# Redesigning an antibody against XisI, swap by swap

Our target is the XisI protein from the Terrabacteria group: MERINYSELIQKILKGHLANDLNDTEVQLICDPKEHHYLIINLGWKEAEYQRVYGCIIHIDIKDNKIWIQRDFTEVGIANELLAAGVPKQDIVLGFQAPYKRKFTEFAVG

Our starting binder is an antibody Fv: VH: QVQLVQSGAEVKKPGASVKVSCKASGYTFKGGLINWMRQAPGQGLEWMGWIFPLNGATTYADKFQGRVTFTLDTSISTAYMELSRLRSDDTAVYYCARDPVYTQPANAFDIWGQGTLVTVSS VL: DVVMTQSPLSLPVTLGQPASISCRSSQSLVSSNGNTYLHWYLQKPGQSPQLLIYEVSNRFSGVPDRFSGSGSGTDFTLKISRVEAEDVGVYYCMQATHGPPTFGQGTKLEIK

Modelled complex:
Amino acid sequence: MERINYSELIQKILKGHLANDLNDTEVQLICDPKEHHYLIINLGWKEAEYQRVYGCIIHIDIKDNKIWIQRDFTEVGIANELLAAGVPKQDIVLGFQAPYKRKFTEFAVG
Amino acid sequence: QVQLVQSGAEVKKPGASVKVSCKASGYTFKGGLINWMRQAPGQGLEWMGWIFPLNGATTYADKFQGRVTFTLDTSISTAYMELSRLRSDDTAVYYCARDPVYTQPANAFDIWGQGTLVTVSS
Amino acid sequence: DVVMTQSPLSLPVTLGQPASISCRSSQSLVSSNGNTYLHWYLQKPGQSPQLLIYEVSNRFSGVPDRFSGSGSGTDFTLKISRVEAEDVGVYYCMQATHGPPTFGQGTKLEIK
Repeated sequence: MERINYSELIQKILKGHLANDLNDTEVQLICDPKEHHYLIINLGWKEAEYQRVYGCIIHIDIKDNKIWIQRDFTEVGIANELLAAGVPKQDIVLGFQAPYKRKFTEFAVG
Repeated sequence: QVQLVQSGAEVKKPGASVKVSCKASGYTFKGGLINWMRQAPGQGLEWMGWIFPLNGATTYADKFQGRVTFTLDTSISTAYMELSRLRSDDTAVYYCARDPVYTQPANAFDIWGQGTLVTVSS
Repeated sequence: DVVMTQSPLSLPVTLGQPASISCRSSQSLVSSNGNTYLHWYLQKPGQSPQLLIYEVSNRFSGVPDRFSGSGSGTDFTLKISRVEAEDVGVYYCMQATHGPPTFGQGTKLEIK
């Protein structure tokens, strides 16, 4: 049985989300594989350069050998992509969910 | 398009039961919680509970525990709310709403059904 | 249960003027994970509620930028920078930090 390298898997998944930027804005992948912080940021200007766009779309940490999804504004869901790649449910935490509700999601609580 | 479509209005007598349906379309039914709320005439919103289509887990508000039952038919992407032993103060519009589980906005009701009026009168 | 108190309950506003709605909770809405699950809904006349603002200050998809939310802890505010006719309805805050979710009593916004 092969062990999944979560850092490499997360980076691969996040690179796939870069291909969706077709507007006046830019999507940046930010990875710190030493401290295990992985982010997709959308930034730029719209409406003829009068409105600043700046926001985190995806934020994933690795903590205590579990994948913490801290922010997920995708349609598909990062958790679903991780499951499809073979990550066990007990290794995934929906960090953006309220703690009292996590126990009902079938993912890890922490 | 993502939507929740509810069954039509009902008129019931005290002591009867009512069953309201909520049919989902345009998204993966098992991926979101279905919450139930009600709104009495001229009043605010009141949460009744939720059901998770993935596994059938439920939570009922204390006020309705023992009178309300949530069920599912996942083959037709439909949730049901049954309220028993109706009384006149159960007259309200009943709403279903989706709470996304695996994405944000978390713990928010991003899609609502159109509402079902249940009138309880003698 | 967390009690949510809105102020004012009735808000007559002249078209084009700003509006501000207050929401106060009986407990802190900051979860142990640092997030605050305070949401705002608008129920237009004859319609079901619709999500406007989630997690204090994030506008939901399709919501105009004249709507903004702010606050922390127990005190929250929804602002409309310039009220339009389509903004008429009842505004509800809701907390989901603590189970069960609870709503404020609503603020009816009317054009005077």

The site centres on target residues G95 to F107, where loops flank a helical stretch, and extends to the segment around target D72 and F73. Antibody residues are marked heavy or light and numbered sequentially along each chain.

In the third heavy loop, heavy Q104 hydrogen-bonds to the backbone of target D72, and heavy D99 forms a salt bridge with target K101. Heavy W50 and F52 rest against target F104, while light N33 and Y37 hydrogen-bond to the target backbone from G95 to A98. Every structure and binding effect here is computed, and nothing is measured.

We compare each step with the baseline, meaning the best design so far.

## Heavy A106L

We begin with heavy A106L, which scores far below the starting design. The alanine, in the third heavy loop, lies against target F96. With leucine, the model cannot place the antibody reliably. Perhaps the space is too tight for a branched side chain, but we have no trustworthy contacts to check. Alanine stays.

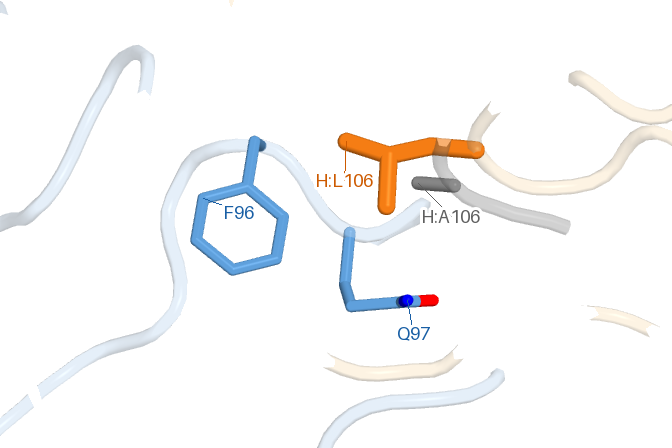
Heavy A106L beside target F96 and Q97, with the old side chain in gray, the new one in orange and target residues in blue. Dashes in these pictures mark polar contacts in a single prediction; a bond that most other predictions lack is treated as absent in the text.

## Heavy T103V

Heavy T103V is predicted to bind better and becomes the baseline. Both residues only graze target D72, T74 to G77, and F96, though heavy N107 gains a hydrogen bond to target Q97. Valine keeps threonine's branched shape and replaces its hydroxyl with a methyl. That may suit the loop's conformation, but the direct contacts offer no explanation.

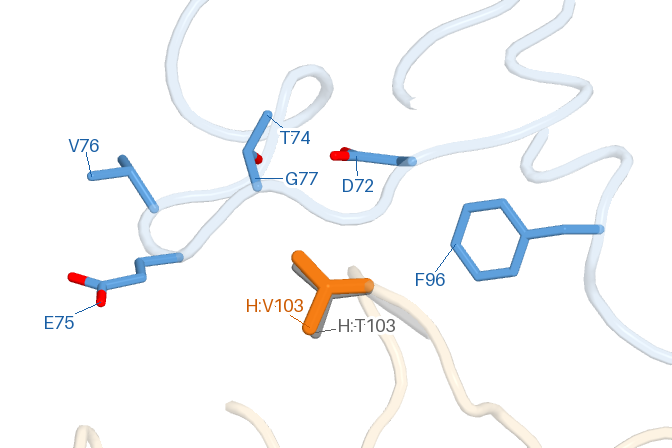
Heavy T103V with target D72, T74 to G77, and F96.

## Heavy Q104P

With heavy Q104P, the antibody is far less likely to bind, by the model. Glutamine lies against target R71, F73 and F96, and bonds to the backbone of target D72 through both its side chain and its backbone. The proline variant yields no dependable complex. Proline has no backbone NH and restricts the chain's shape, so it plausibly disrupts this pairing. We keep glutamine.

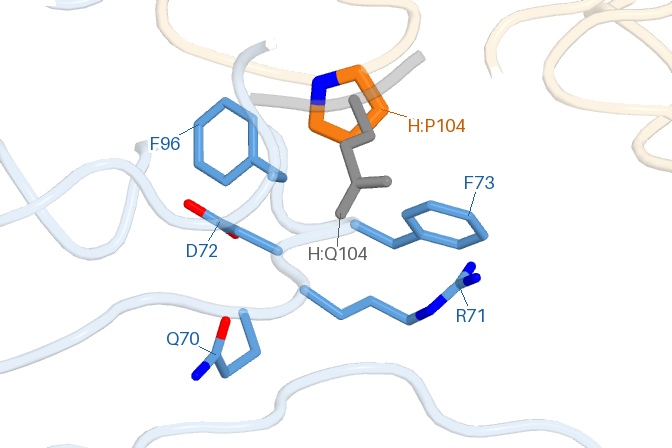
Heavy Q104P with target Q70 to F73 and F96.

## Light H98Y

Light H98Y, in the third light loop, scores about level with the baseline and is set aside. Histidine and tyrosine both just brush target Y100, so the larger ring finds little extra surface. Backbone hydrogen bonds from heavy P100 to target Q97 and from light A96 to target Y100 disappear, at no evident cost.

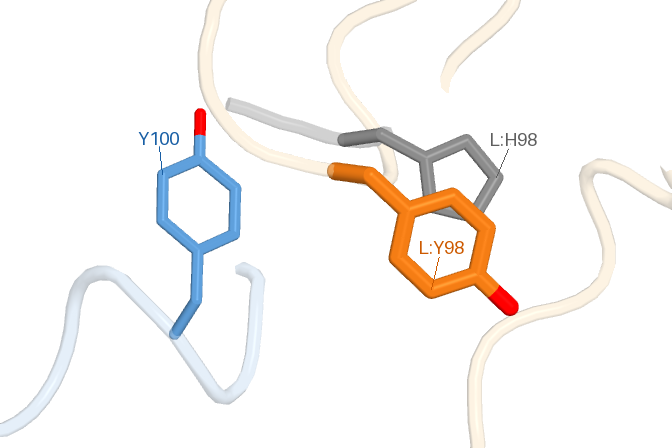
Light H98Y beside target Y100.

## Light H98L

Light H98L also leaves predicted binding about the same, and histidine stays. Leucine makes the same glancing contact with target Y100, while heavy P100 and light N33 lose hydrogen bonds to target Q97. The position seems too peripheral for its chemistry to matter much.

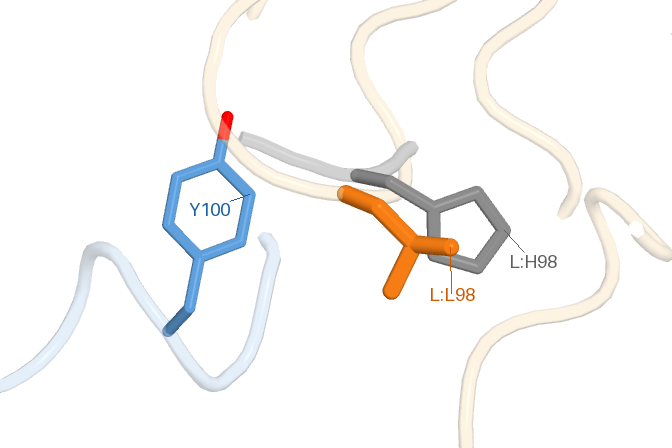
Light H98L beside target Y100.

## Light Y37G

Light Y37G is far inferior by the score, so we keep tyrosine. From the first light loop, it hydrogen-bonds to the backbone of target F96 and leans on target A98. Glycine makes no lasting contact, and light N33 loses its bond to the backbone of target Q97. Heavy L33 gains contact with target K101, but that apparently cannot offset the loss of a whole aromatic side chain.

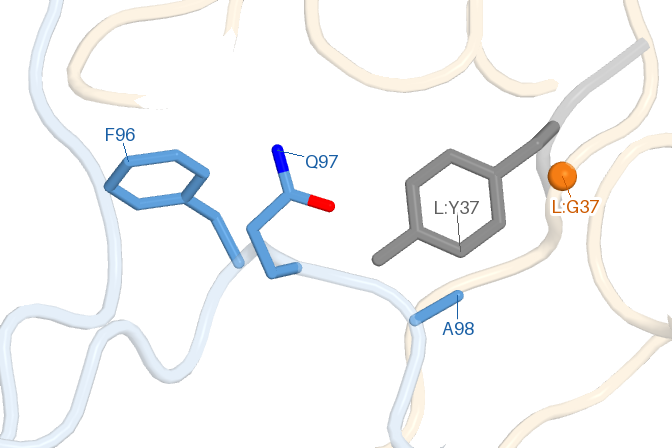
Light Y37G with target F96, Q97 and A98.

## Light N33D

Light N33D is about as likely to bind as the baseline, by the model. Asparagine hydrogen-bonds to the backbone of target G95 and Q97. Aspartate lacks that side-chain donor, and instead meets target P99 and forms a salt bridge with target R102. Heavy N107 changes hydrogen-bond partners, and light A96 loses its bond to target Y100. This looks like an even trade, and asparagine remains.

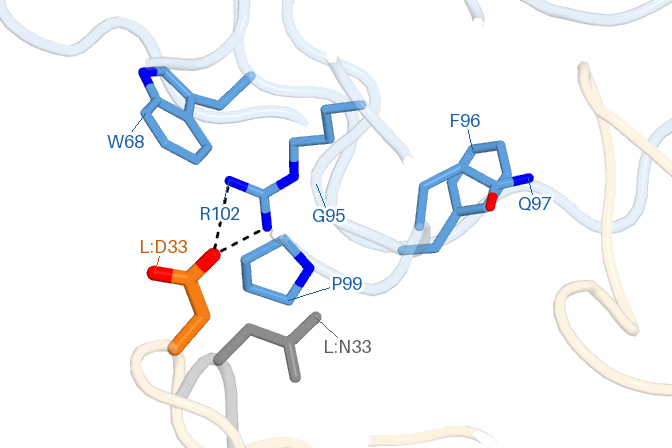
Light N33D with target G95, Q97, P99, R102 and their neighbours.

## Light G99M

Light G99M scores about the same and is not carried forward. Glycine hardly reaches target Y100, whereas methionine settles against it. Heavy L33 and W50 also gain contact with the target helix, while heavy N107 loses its hydrogen bond to target Q97. Notice that more contact need not improve the prediction.

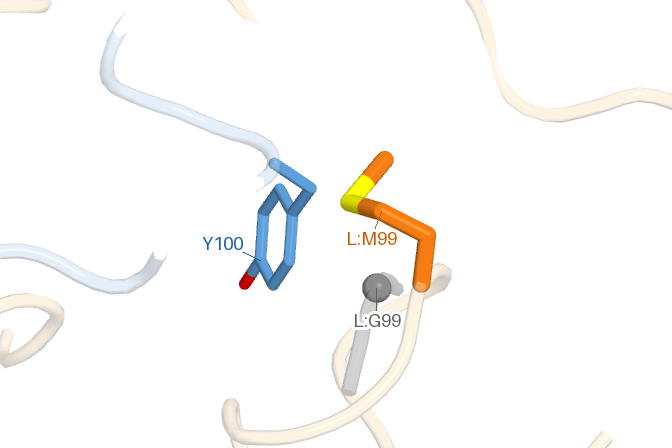
Light G99M beside target Y100.

## Heavy F52Y

Heavy F52Y scores above the baseline, and we keep it. In the second heavy loop, either ring rests on target F104 and T105. Tyrosine preserves that fit and adds a hydroxyl, with no hydrogen bond to the target evident. Elsewhere, heavy Y102 gains contact with target N80, so the benefit may be indirect.

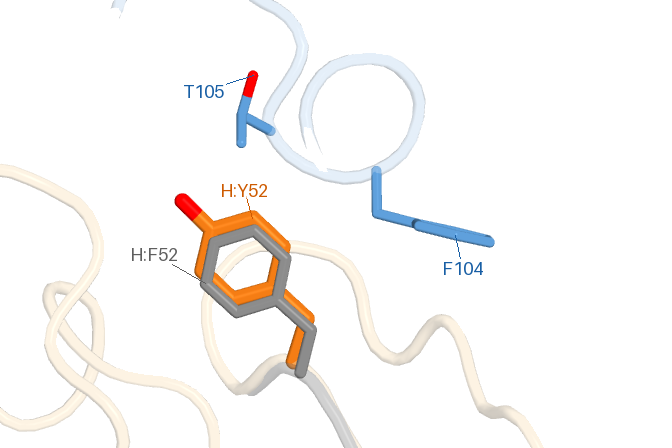
Heavy F52Y with target F104 and T105.

## Heavy L33F

Heavy L33F is superior by the score and joins the baseline. Leucine, in the first heavy loop, by now only skims target K101. Phenylalanine sits against both target K101 and F104, and a broad ring suits lysine's hydrocarbon stem as well as another aromatic. This fuller fit seems to outweigh the hydrogen bonds lost from heavy N107 to target Q97 and K101, and from light A96 to target Y100.

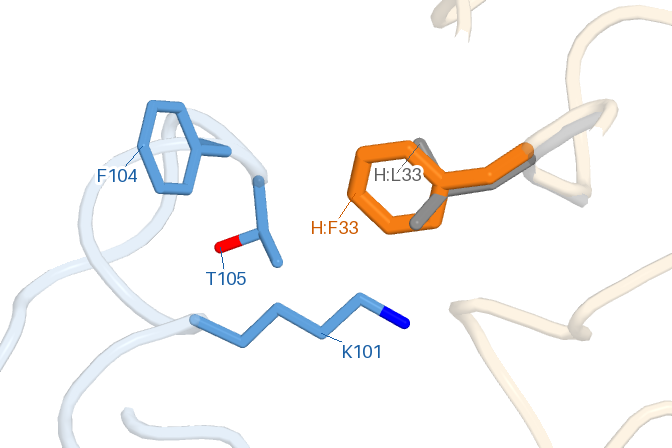
Heavy L33F with target K101, F104 and T105.

## Heavy L54E and Q104G, light N33S and A96G

This step combines heavy L54E and Q104G with light N33S and A96G, and scores about even, so the baseline stands. Heavy E54 turns a faint contact with target K89 into a salt bridge, but lies near the negative target E106. Light S33 gives up asparagine's bond to target G95 and its close contact with target P99. Light position 96 stays marginal.

Heavy G104 loses glutamine's side-chain contacts yet keeps the backbone bond to target D72, while its loop neighbours gain contacts. Set beside the proline result, this suggests that the backbone matters most there, although simultaneous swaps can mask one another.

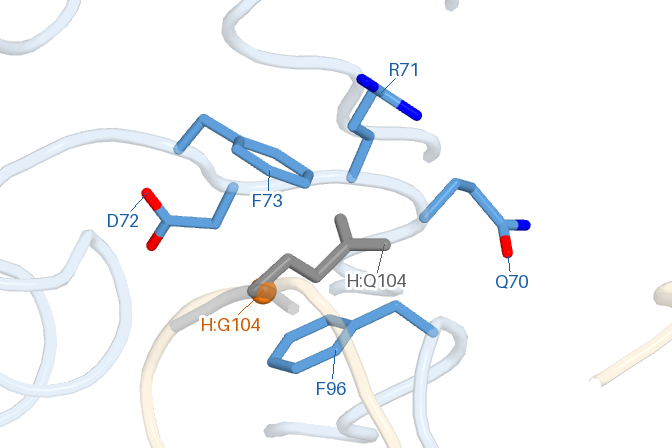
Heavy Q104G with target Q70 to F73 and F96.

## Light H98Y on the current baseline

Light H98Y returns, now alongside heavy Y52 and F33, and predicted binding is again essentially unchanged. Either ring remains at the fringe of target Y100, so the heavy-chain swaps appear to create no new role for it. Histidine stays.

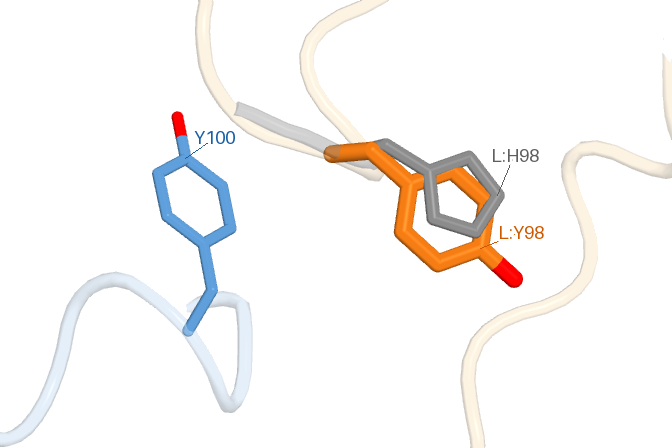
Light H98Y beside target Y100.

## Heavy L54E, A57S, P100D and A108N

Together, heavy L54E, A57S, P100D and A108N make the antibody more likely to bind, by the model, and all four enter the baseline. Where leucine made only slight contact, heavy E54 again pairs with target K89, close to the like charge of target E106. Heavy D100 keeps proline's backbone bond to target Q97. Heavy positions 57 and 108 have no persistent target contact before or after.

Meanwhile, heavy F33 reaches target T105, and heavy P105 meets target F73. The salt bridge or a resettled loop could contribute, but we cannot credit any single swap. Remember that heavy L54E also appears in a combination that brings no gain.

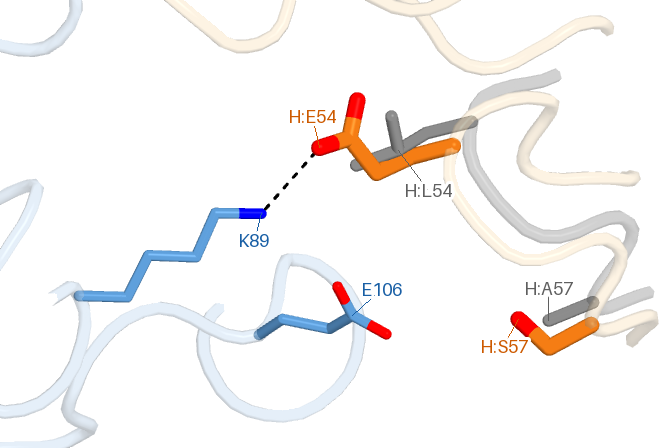
Heavy L54E and A57S with target K89 and E106.

## Light Y37F

Light Y37F scores on a par with the baseline, which keeps tyrosine. Phenylalanine loses the hydrogen bond to the backbone of target F96 but still leans on target A98, and heavy N107 gains a bond to target Q97. Given the large predicted loss with glycine, we can infer that the ring matters more than its hydroxyl.

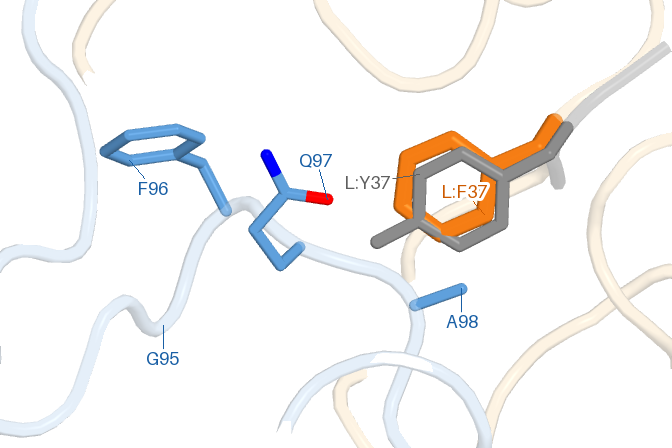
Light Y37F with target G95 to A98.

## Heavy D99Y

Heavy D99Y is predicted to bind worse, so aspartate stays. Tyrosine touches and hydrogen-bonds to target Q97 and K101, but the salt bridge to that lysine is gone, and heavy W50 loses contact with target Y100. A compact negative charge probably suits the lysine better than a bulky neutral ring does.

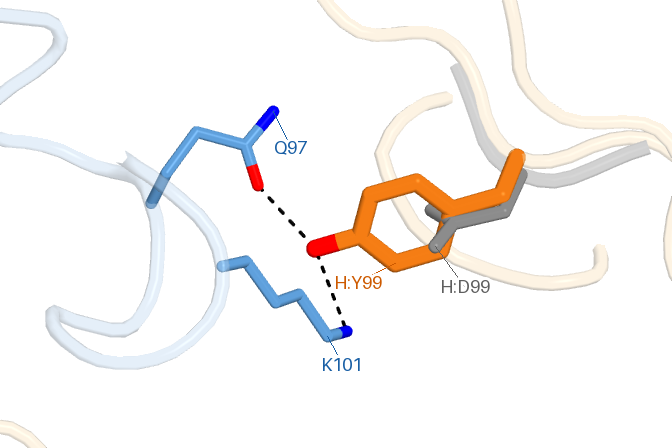
Heavy D99Y with target Q97 and K101.

## Heavy Y102R

Heavy Y102R scores below the baseline and is dropped. Tyrosine lies against target A79, N80 and F107. Arginine retains contact with target F107 and hydrogen-bonds to target N80, but loses target A79 and brings positive charge near target K89. Repulsion and the missing ring may both contribute, despite a new bond from heavy Y52 to the backbone of target T105.

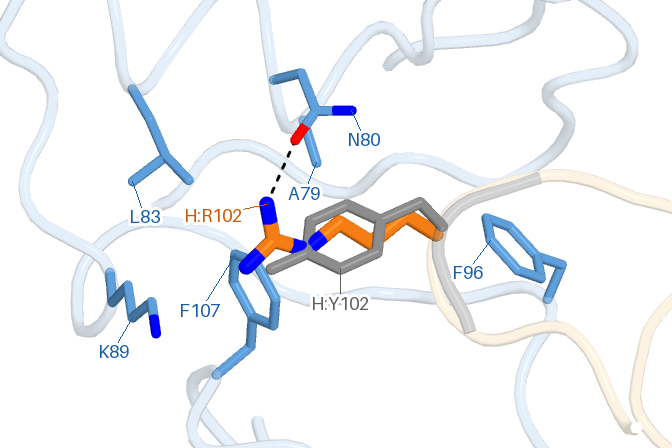
Heavy Y102R with target A79, N80, K89, F107 and their neighbours.

## The resulting design

The best design carries heavy L33F, F52Y, L54E, A57S, P100D, T103V and A108N, with the light chain unchanged. It scores far above the start, and its interface is modelled with confidence.

Here is its sequence: VH: QVQLVQSGAEVKKPGASVKVSCKASGYTFKGGFINWMRQAPGQGLEWMGWIYPENGSTTYADKFQGRVTFTLDTSISTAYMELSRLRSDDTAVYYCARDDVYVQPANNFDIWGQGTLVTVSS VL: DVVMTQSPLSLPVTLGQPASISCRSSQSLVSSNGNTYLHWYLQKPGQSPQLLIYEVSNRFSGVPDRFSGSGSGTDFTLKISRVEAEDVGVYYCMQATHGPPTFGQGTKLEIK

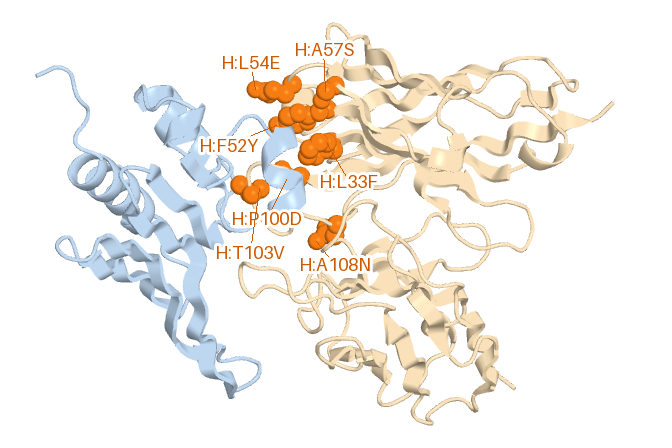
The whole final complex, with the target in pale blue, the antibody in pale orange and side chains that differ from the start as orange spheres.

## What this target wants

The predictions favor aromatic side chains around the target helix, with heavy F33, W50 and Y52 gathered at target F104. They also favor a ring at light 37 against target A98, and tyrosine over arginine at heavy 102. Target K101 is best served, in these models, by aspartate at heavy 99. Glutamate at heavy 54 can pair with target K89, though its own benefit is unresolved.

Along the third heavy loop, the predictions favor valine at 103, a backbone at 104 that can bond to target D72, and a small side chain at 106. The clearest things to avoid are leucine at heavy 106, proline at heavy 104 and glycine at light 37. The swaps at light 98 and 99, beside target Y100, make little difference to predicted binding.